# Nanobody variants against a metal-binding protein

Target, a metal-binding protein: MSIKRNIAVLAMLFSVSVSATDVEEQQLTVLKDPNCGCCEKWLQALPDSFSVSVQHPNNLTQRKRDSGISAEVQSCHTAISSNGYVFEGHVPPTLVSHYLAGKKSENGIGLTVPGMPVGSVGMEMGTRFQPYTVYEIKKDGSITPYKQIASLEQQQALSNGGL

Starting nanobody, numbered sequentially like the target: QWQLVESGGGLVQAGGSLRLSCTASGFTGRILLGGWYRQTAGNEREWVAFILSSGKASYADSVKGRFTISRDNAKNTVYLQMNSLKPEDTAVYYCATLDSGGYGLASWGQGTPVTVSS

Predicted starting complex, target first:
Amino acid sequence: MSIKRNIAVLAMLFSVSVSATDVEEQQLTVLKDPNCGCCEKWLQALPDSFSVSVQHPNNLTQRKRDSGISAEVQSCHTAISSNGYVFEGHVPPTLVSHYLAGKKSENGIGLTVPGMPVGSVGMEMGTRFQPYTVYEIKKDGSITPYKQIASLEQQQALSNGGL
Amino acid sequence: QWQLVESGGGLVQAGGSLRLSCTASGFTGRILLGGWYRQTAGNEREWVAFILSSGKASYADSVKGRFTISRDNAKNTVYLQMNSLKPEDTAVYYCATLDSGGYGLASWGQGTPVTVSS
């Protein structure tokens, strides 16, 4: 005589396939002349989270134009992300990270700081500081304002997470 | 040493037009970027429009279709044609430039006041 109470425990072993969303690696290809000192200082200011590959193209100006950076808004170096966003010149590295991680304007392709403003990242000259604007570059080659950097203190606060 | 000189502001009724000018007085280089900002009392300067030396232009959403930025490279002059003016366009308008060295000047002149009456 057998007494059986069977509660069927339905163990549904679902393998939950968490599709790991591919996290885009913070990979930069940097185009510069071989002997650009301010470019090297900018590279040294990049967070360790970036993986950097340096190239020295024969026609740097044309490579910049082919990347959508018009001559009027060029600087000494170009950084290109693995998904094709461009960062021209002495863009604060915190803003590079913020732009890559954040919402971009429609048809935004990257950021530029034209020229080499005194006191910008990689252009430090003691306490001297030339206020400058970071511009967003659009696919059609036009620019719009992205962030105004009015003081050295404001620029340093960006590096401390004060976006 | 050179300066930006804004002109063409004034009083106009809503729906009217004004043309602003910005000339780089004493400048011998090339203006790479011409721009207009505006400021109302107690507020930060608001971007209005940019134009590159190539003629490529961009506009703030609030002025698209009503304002046209243009330039005369031979005269180092940037223009802002303002049509269909509204009371909310009332501001002091400031010119900004970027020269061929890539350096912004302390590039605000004294500005030109625009008043749009209803």

All structures and binding effects here are model predictions, and experiments might show something different.

## Y103F

Y103F, in the nanobody's CDR3, performs about as well in silico as the starting design, which remains the incumbent. Tyr103 lies against target Met116, Pro117 and Gln130, whereas phenylalanine, lacking the hydroxyl, finds no lasting contact. That packing appears to contribute little in this version of the loop.

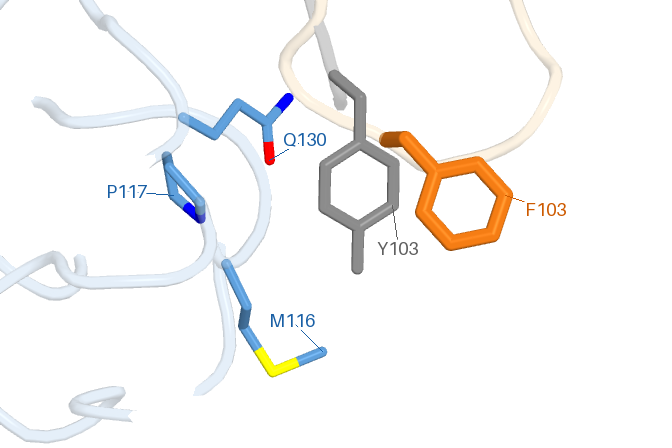
Y103F, with the old side chain in gray, the new one in orange, and target Met116, Pro117 and Gln130 in blue. These views use one predicted model apiece and draw its polar contacts as dashes; the text goes by what most predictions agree on, which may be fewer bonds.

## S54T

The CDR2 substitution S54T has a negative predicted effect and is not kept. Ser54 hydrogen-bonds to target Glu72 through both backbone and side chain. Threonine only grazes the glutamate, although binder Ser53 gains a backbone hydrogen bond to it. The extra methyl may disturb the geometry that presents donors to the carboxylate.

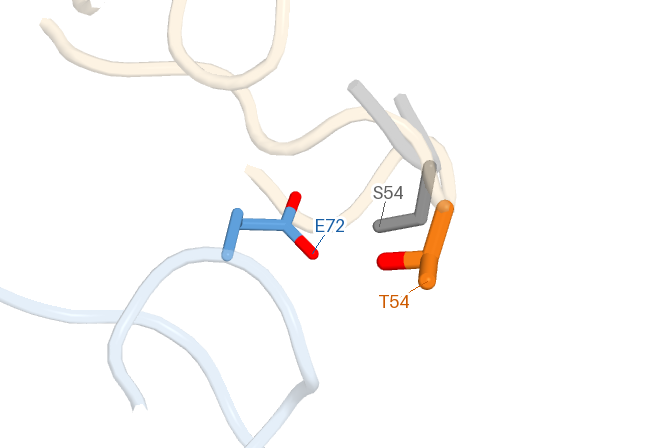
S54T beside target Glu72.

## F50V

With F50V in CDR2, the modelled interface deteriorates, so the incumbent stays. Phe50 spans target Tyr135, Ile143, Thr144 and Pro145, all on strands. Valine reaches only Ile143, and binder Tyr103 also loses touch with target Gln130. A small hydrophobic side chain seems unable to cover this patch.

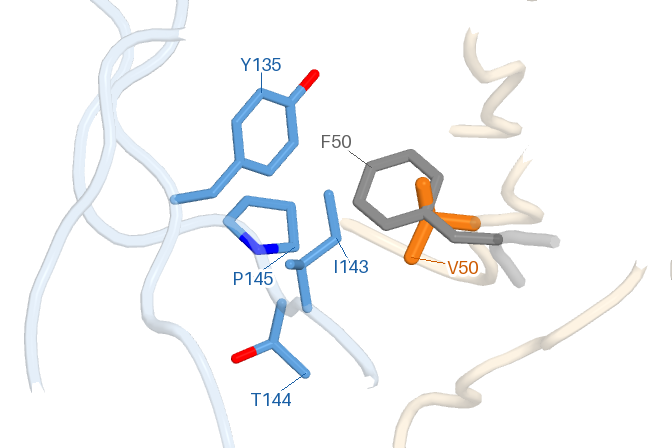
F50V with target Tyr135, Ile143, Thr144 and Pro145.

## L33E

L33E, in CDR1, underperforms by a wide margin in silico and is dropped. Leu33 rests on target Tyr135 and Ile143. The variant cannot be placed reliably on the target, so its contacts are unknown, but burying a carboxylate against these largely nonpolar residues would probably be costly.

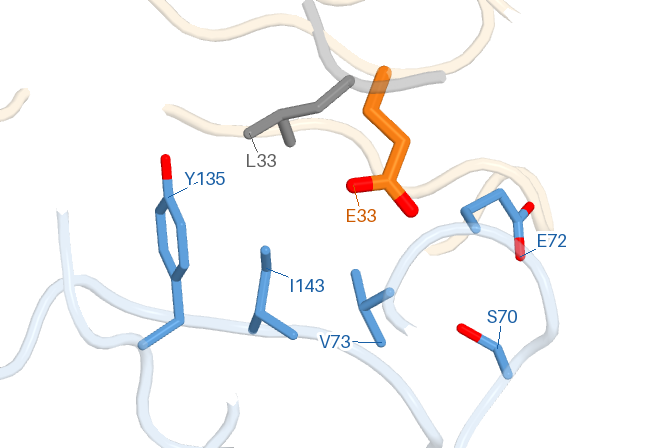
L33E laid onto the earlier design's pose, with target Ser70, Glu72, Val73, Tyr135 and Ile143.

## L33I

L33I, at the same position, outperforms the starting design in silico and becomes the incumbent. Isoleucine meets target Tyr135 and Ile143 just as leucine does, so these contacts do not explain the gain. Branching closer to the backbone may fit the surface more snugly.

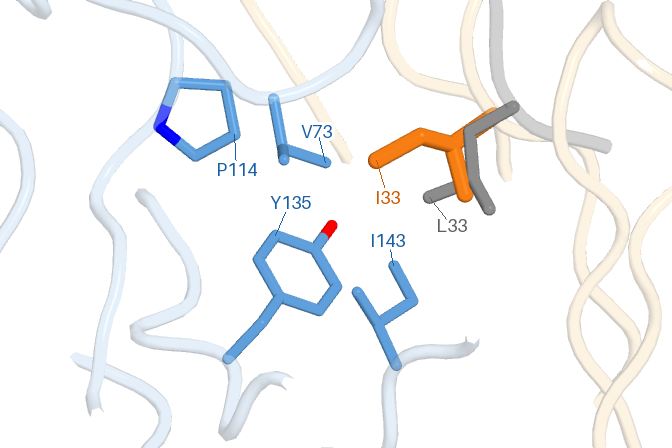
L33I among target Val73, Pro114, Tyr135 and Ile143.

## L52H

The predicted effect of L52H, in CDR2, is strongly negative, and leucine stays. Leu52 sits against target Glu72 and Ile143, while the histidine variant has no dependable binding pose. A flat, polar ring may be a poor replacement for aliphatic packing, even with an acidic residue nearby.

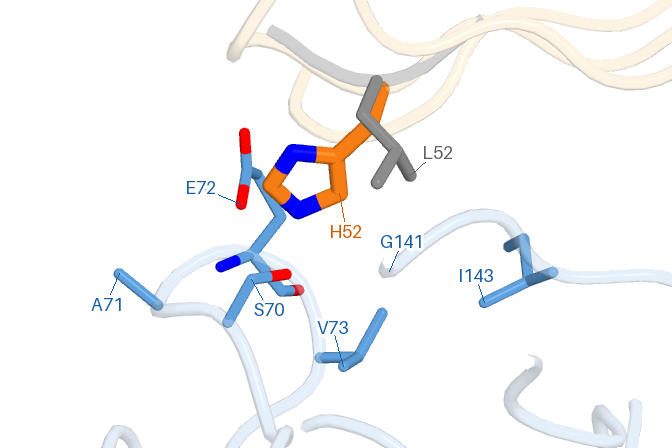
L52H laid onto the earlier design's pose, with target Ser70, Ala71, Glu72, Val73, Gly141 and Ile143.

## S58T

S58T, also in CDR2, makes the modelled interaction much weaker and is discarded. Serine and threonine both hydrogen-bond to the backbone of target Ile143, but in the variant binder Lys56 loses its hydrogen bond to the backbone of target Asp140. The added methyl may shift this stretch of CDR2, though the contacts hardly account for so large an effect.

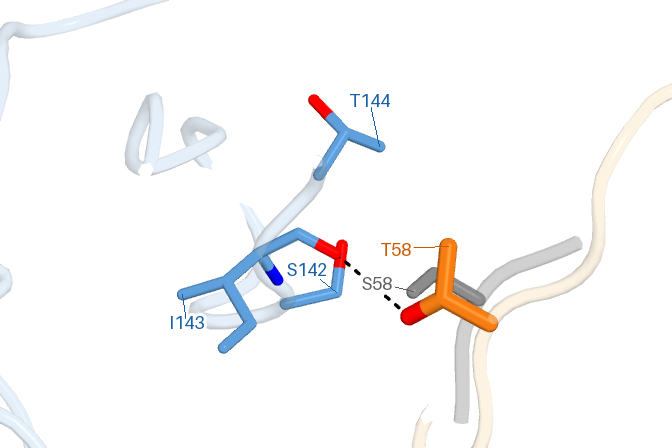
S58T alongside target Ser142, Ile143 and Thr144.

## S54Y and L105I

The variant combining S54Y in CDR2 with L105I in CDR3 greatly underperforms the incumbent in silico, and neither substitution is kept. Tyr54 leans on target Glu72 without serine's hydrogen bonds. Binder Ser53 gains a backbone hydrogen bond to Glu72, while binder Lys56 loses its bond to the backbone of target Asp140. Neither residue at binder position 105 holds a steady contact. Tyr54 is thus the likelier cause, in line with S54T, although the pair cannot be separated.

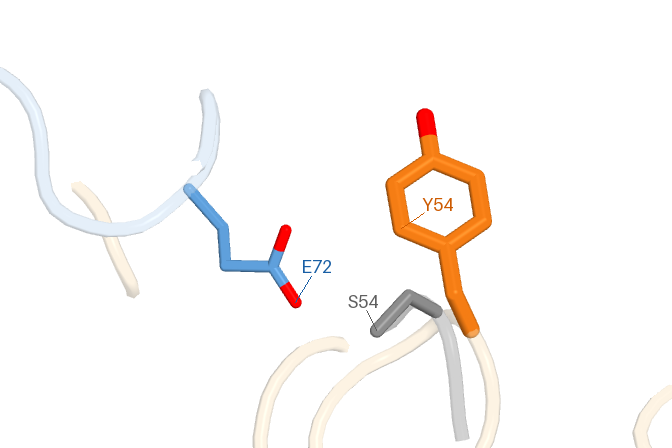
S54Y beside target Glu72.

## L98V and G102F

With L98V and G102F together in CDR3, the modelled interface improves, and both pass into the incumbent. Leu98 packs against target Pro114, whereas Val98 only brushes Pro114 and Tyr135. Gly102 skims target Pro114 and Gly115, whereas Phe102 lies against target Met116 and forms a backbone-to-backbone hydrogen bond with it.

Binder Tyr103 gains its own backbone pairing with Met116 and packing on target Val118, and binder Lys56 now rests on target Asp140. Replacing a flexible glycine may help CDR3 settle along the target loop, but neither substitution can be credited alone.

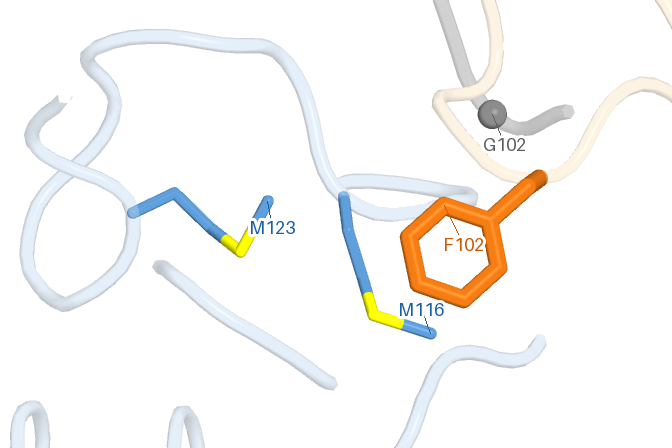
G102F, with the old binder laid onto the new pose, near target Met116 and Met123.

## G104I

G104I, in CDR3, weakens the modelled interaction and is set aside. Gly104 lightly touches target Pro114, Gly115 and Met116, and isoleucine makes only a glancing contact with Gln130. Binder Phe102 and Tyr103 both lose their backbone pairing with target Met116, and Tyr103 leaves target Val118. Glycine probably permits a loop shape that a branched residue resists.

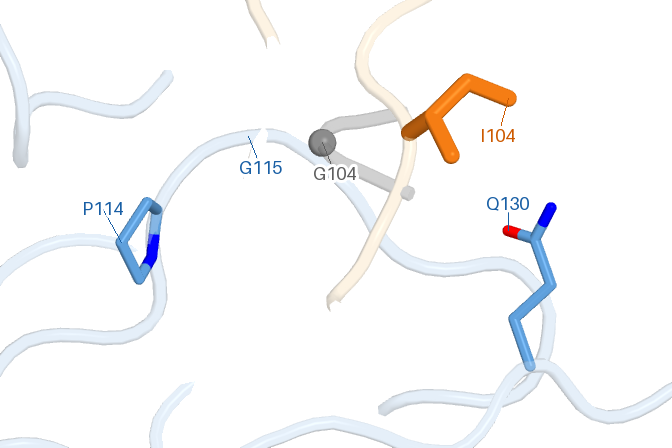
G104I with target Pro114, Gly115 and Gln130.

## F50Y

For F50Y in CDR2, the predicted effect is negative and the incumbent stands. Tyrosine covers the same target residues as phenylalanine: Tyr135, Ile143, Thr144 and Pro145. The losses are in CDR3, where Phe102 gives up its backbone bond to target Met116 and Tyr103 its packing on Met116 and Val118. Accommodating the hydroxyl may nudge the binder enough to loosen that loop.

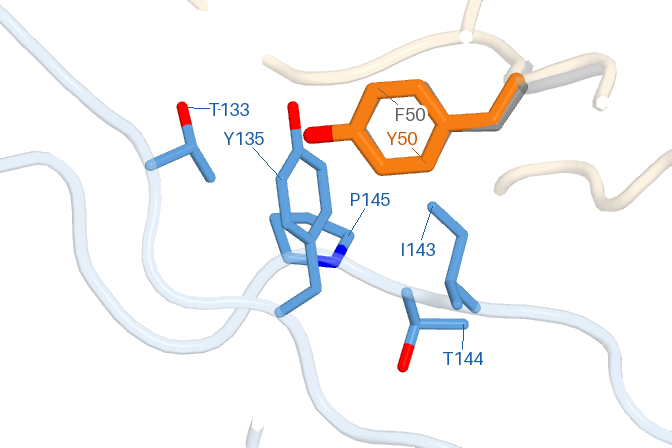
F50Y among target Thr133, Tyr135, Ile143, Thr144 and Pro145.

## I33L and Y103T

Pairing I33L in CDR1 with Y103T in CDR3 makes the modelled interface deteriorate sharply, and both are dropped. Leu33 retains the contacts with target Tyr135 and Ile143. Tyr103 pairs with the backbone of target Met116 and packs against Met116, Val118 and Met123, while threonine merely skims Pro114 through Pro117 and Gln130. Losing the ring from this hydrophobic patch plausibly matters, but the variant also reverses the favorable L33I.

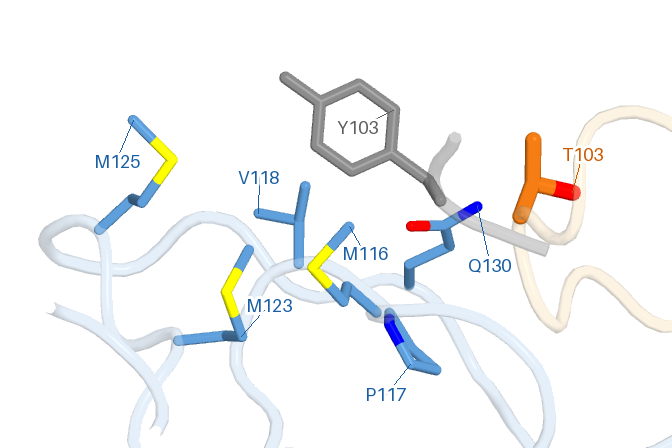
Y103T with target Met116, Pro117, Val118, Met123, Met125 and Gln130.

## A106E

A106E, in CDR3, makes the modelled interaction stronger and joins the incumbent. Alanine scarcely reaches target Pro131. Glutamate extends to a target strand, packing against Tyr132 and hydrogen-bonding to both the backbone and side chain of Thr133. These polar partners probably offset the cost of taking a carboxylate out of water.

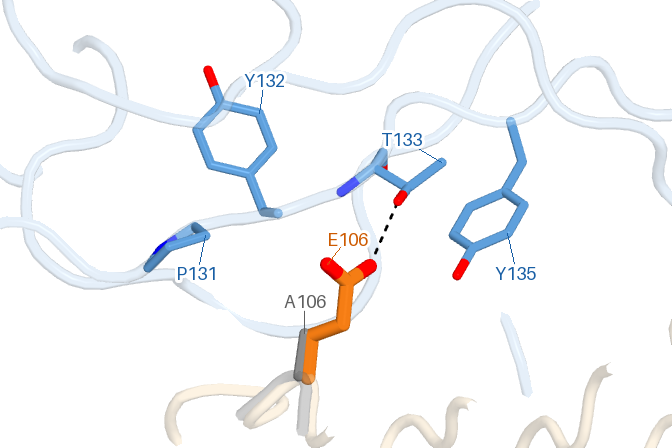
A106E beside target Pro131, Tyr132, Thr133 and Tyr135.

## I33L

On its own, the CDR1 reversion I33L underperforms in silico, so isoleucine stays. Both residues contact target Tyr135 and Ile143, though the variant's Lys56 loses its packing on target Gly141. Side-chain shape again seems to matter. The drop is smaller than with I33L and Y103T together, suggesting that Y103T carries its own penalty, although the backgrounds differ.

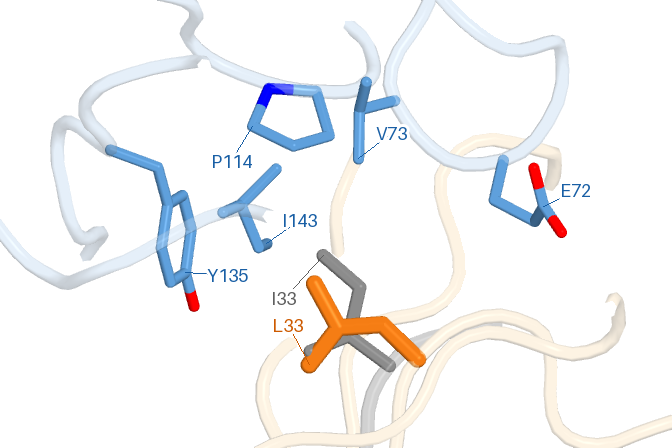
I33L among target Glu72, Val73, Pro114, Tyr135 and Ile143.

## V98H

The predicted effect of V98H in CDR3 is roughly neutral, and valine is retained. Histidine packs against target Pro114, which valine only brushes, but binder Phe102 loses its backbone bond to target Met116. The gain and loss may cancel.

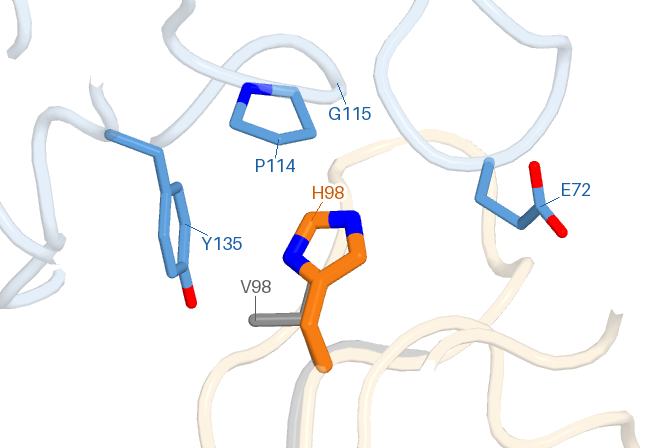
V98H with target Glu72, Pro114, Gly115 and Tyr135.

## V98K and F102E

Together, V98K and F102E in CDR3 leave the modelled interaction about as strong, and the incumbent is unchanged. Lys98 lies against target Pro114 and hydrogen-bonds to its backbone. Glu102 preserves phenylalanine's packing and backbone pairing with target Met116, so these contacts do not require a ring.

Elsewhere, binder Tyr37 gains a hydrogen bond to target Gln148, and binder Glu106 adds packing on target Thr133 and a hydrogen bond to Tyr135. Binder Lys56 loses contact with target Gly141. The added contacts bring no net predicted benefit, perhaps because the new charges are costly to desolvate.

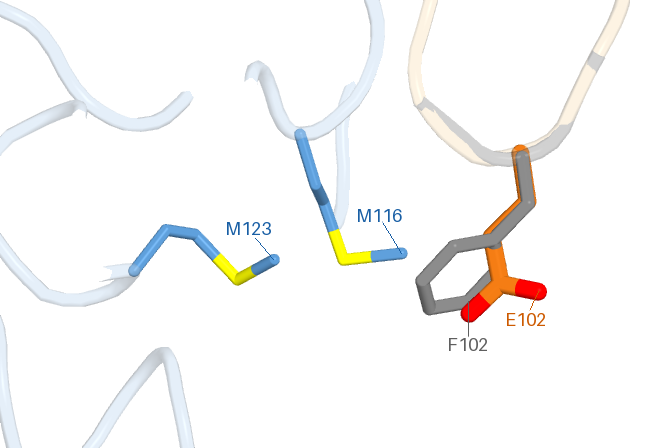
F102E near target Met116 and Met123.

## F50L

F50L, in CDR2, performs on a par with the incumbent in silico and is not adopted. Like phenylalanine, leucine reaches target Tyr135, Ile143, Thr144 and Pro145. Taken with the valine and tyrosine variants, this suggests that nonpolar reach matters more here than aromaticity.

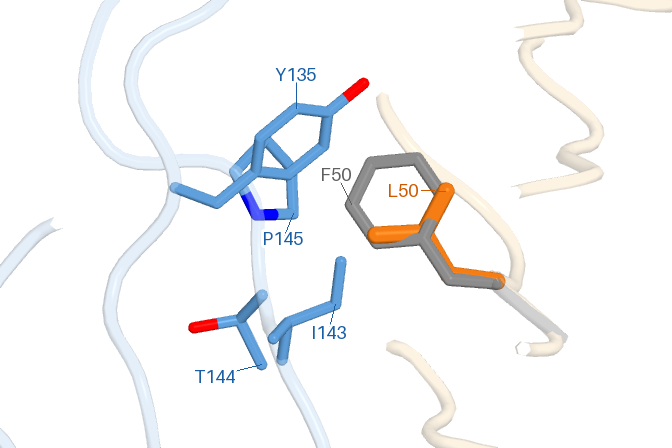
F50L with target Tyr135, Ile143, Thr144 and Pro145.

## L33I, L98V, G102F and A106E combined

The best design overall carries these four substitutions. It far outperforms the starting nanobody in silico, and its interface is predicted with confidence.

Final sequence: QWQLVESGGGLVQAGGSLRLSCTASGFTGRILIGGWYRQTAGNEREWVAFILSSGKASYADSVKGRFTISRDNAKNTVYLQMNSLKPEDTAVYYCATVDSGFYGLESWGQGTPVTVSS

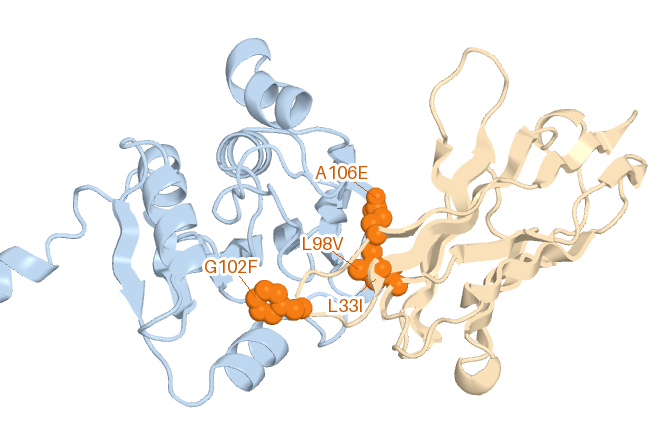
The whole final complex, with the target in pale blue, the binder in pale orange, and side chains that differ from the start as orange spheres.

## What this target wants from a binder

The predictions favor nonpolar cover over the target's strand surface at Tyr135 and Ile143 through Pro145. On the binder, that means isoleucine at 33, phenylalanine or leucine at 50 and leucine at 52, alongside framework Trp47. Around this patch they favor small hydrogen-bonding residues, with serine at 54 for target Glu72 and at 58 for the Ile143 backbone.

In CDR3, the favored arrangement pairs the backbones of residues 102 and 103 with target Met116. Tyr103 covers the neighboring hydrophobic residues, Gly104 appears to allow the loop's shape, and Glu106 hydrogen-bonds to target Thr133. Position 98 tolerates varied side chains, and 102 accepts glutamate, at least in the company of Lys98.

The predictions disfavor glutamate at binder position 33, histidine at 52, valine or tyrosine at 50, threonine at 54 or 58, and isoleucine at 104. Tyrosine at 54 and threonine at 103 also look unfavorable, although each appears only with a second substitution.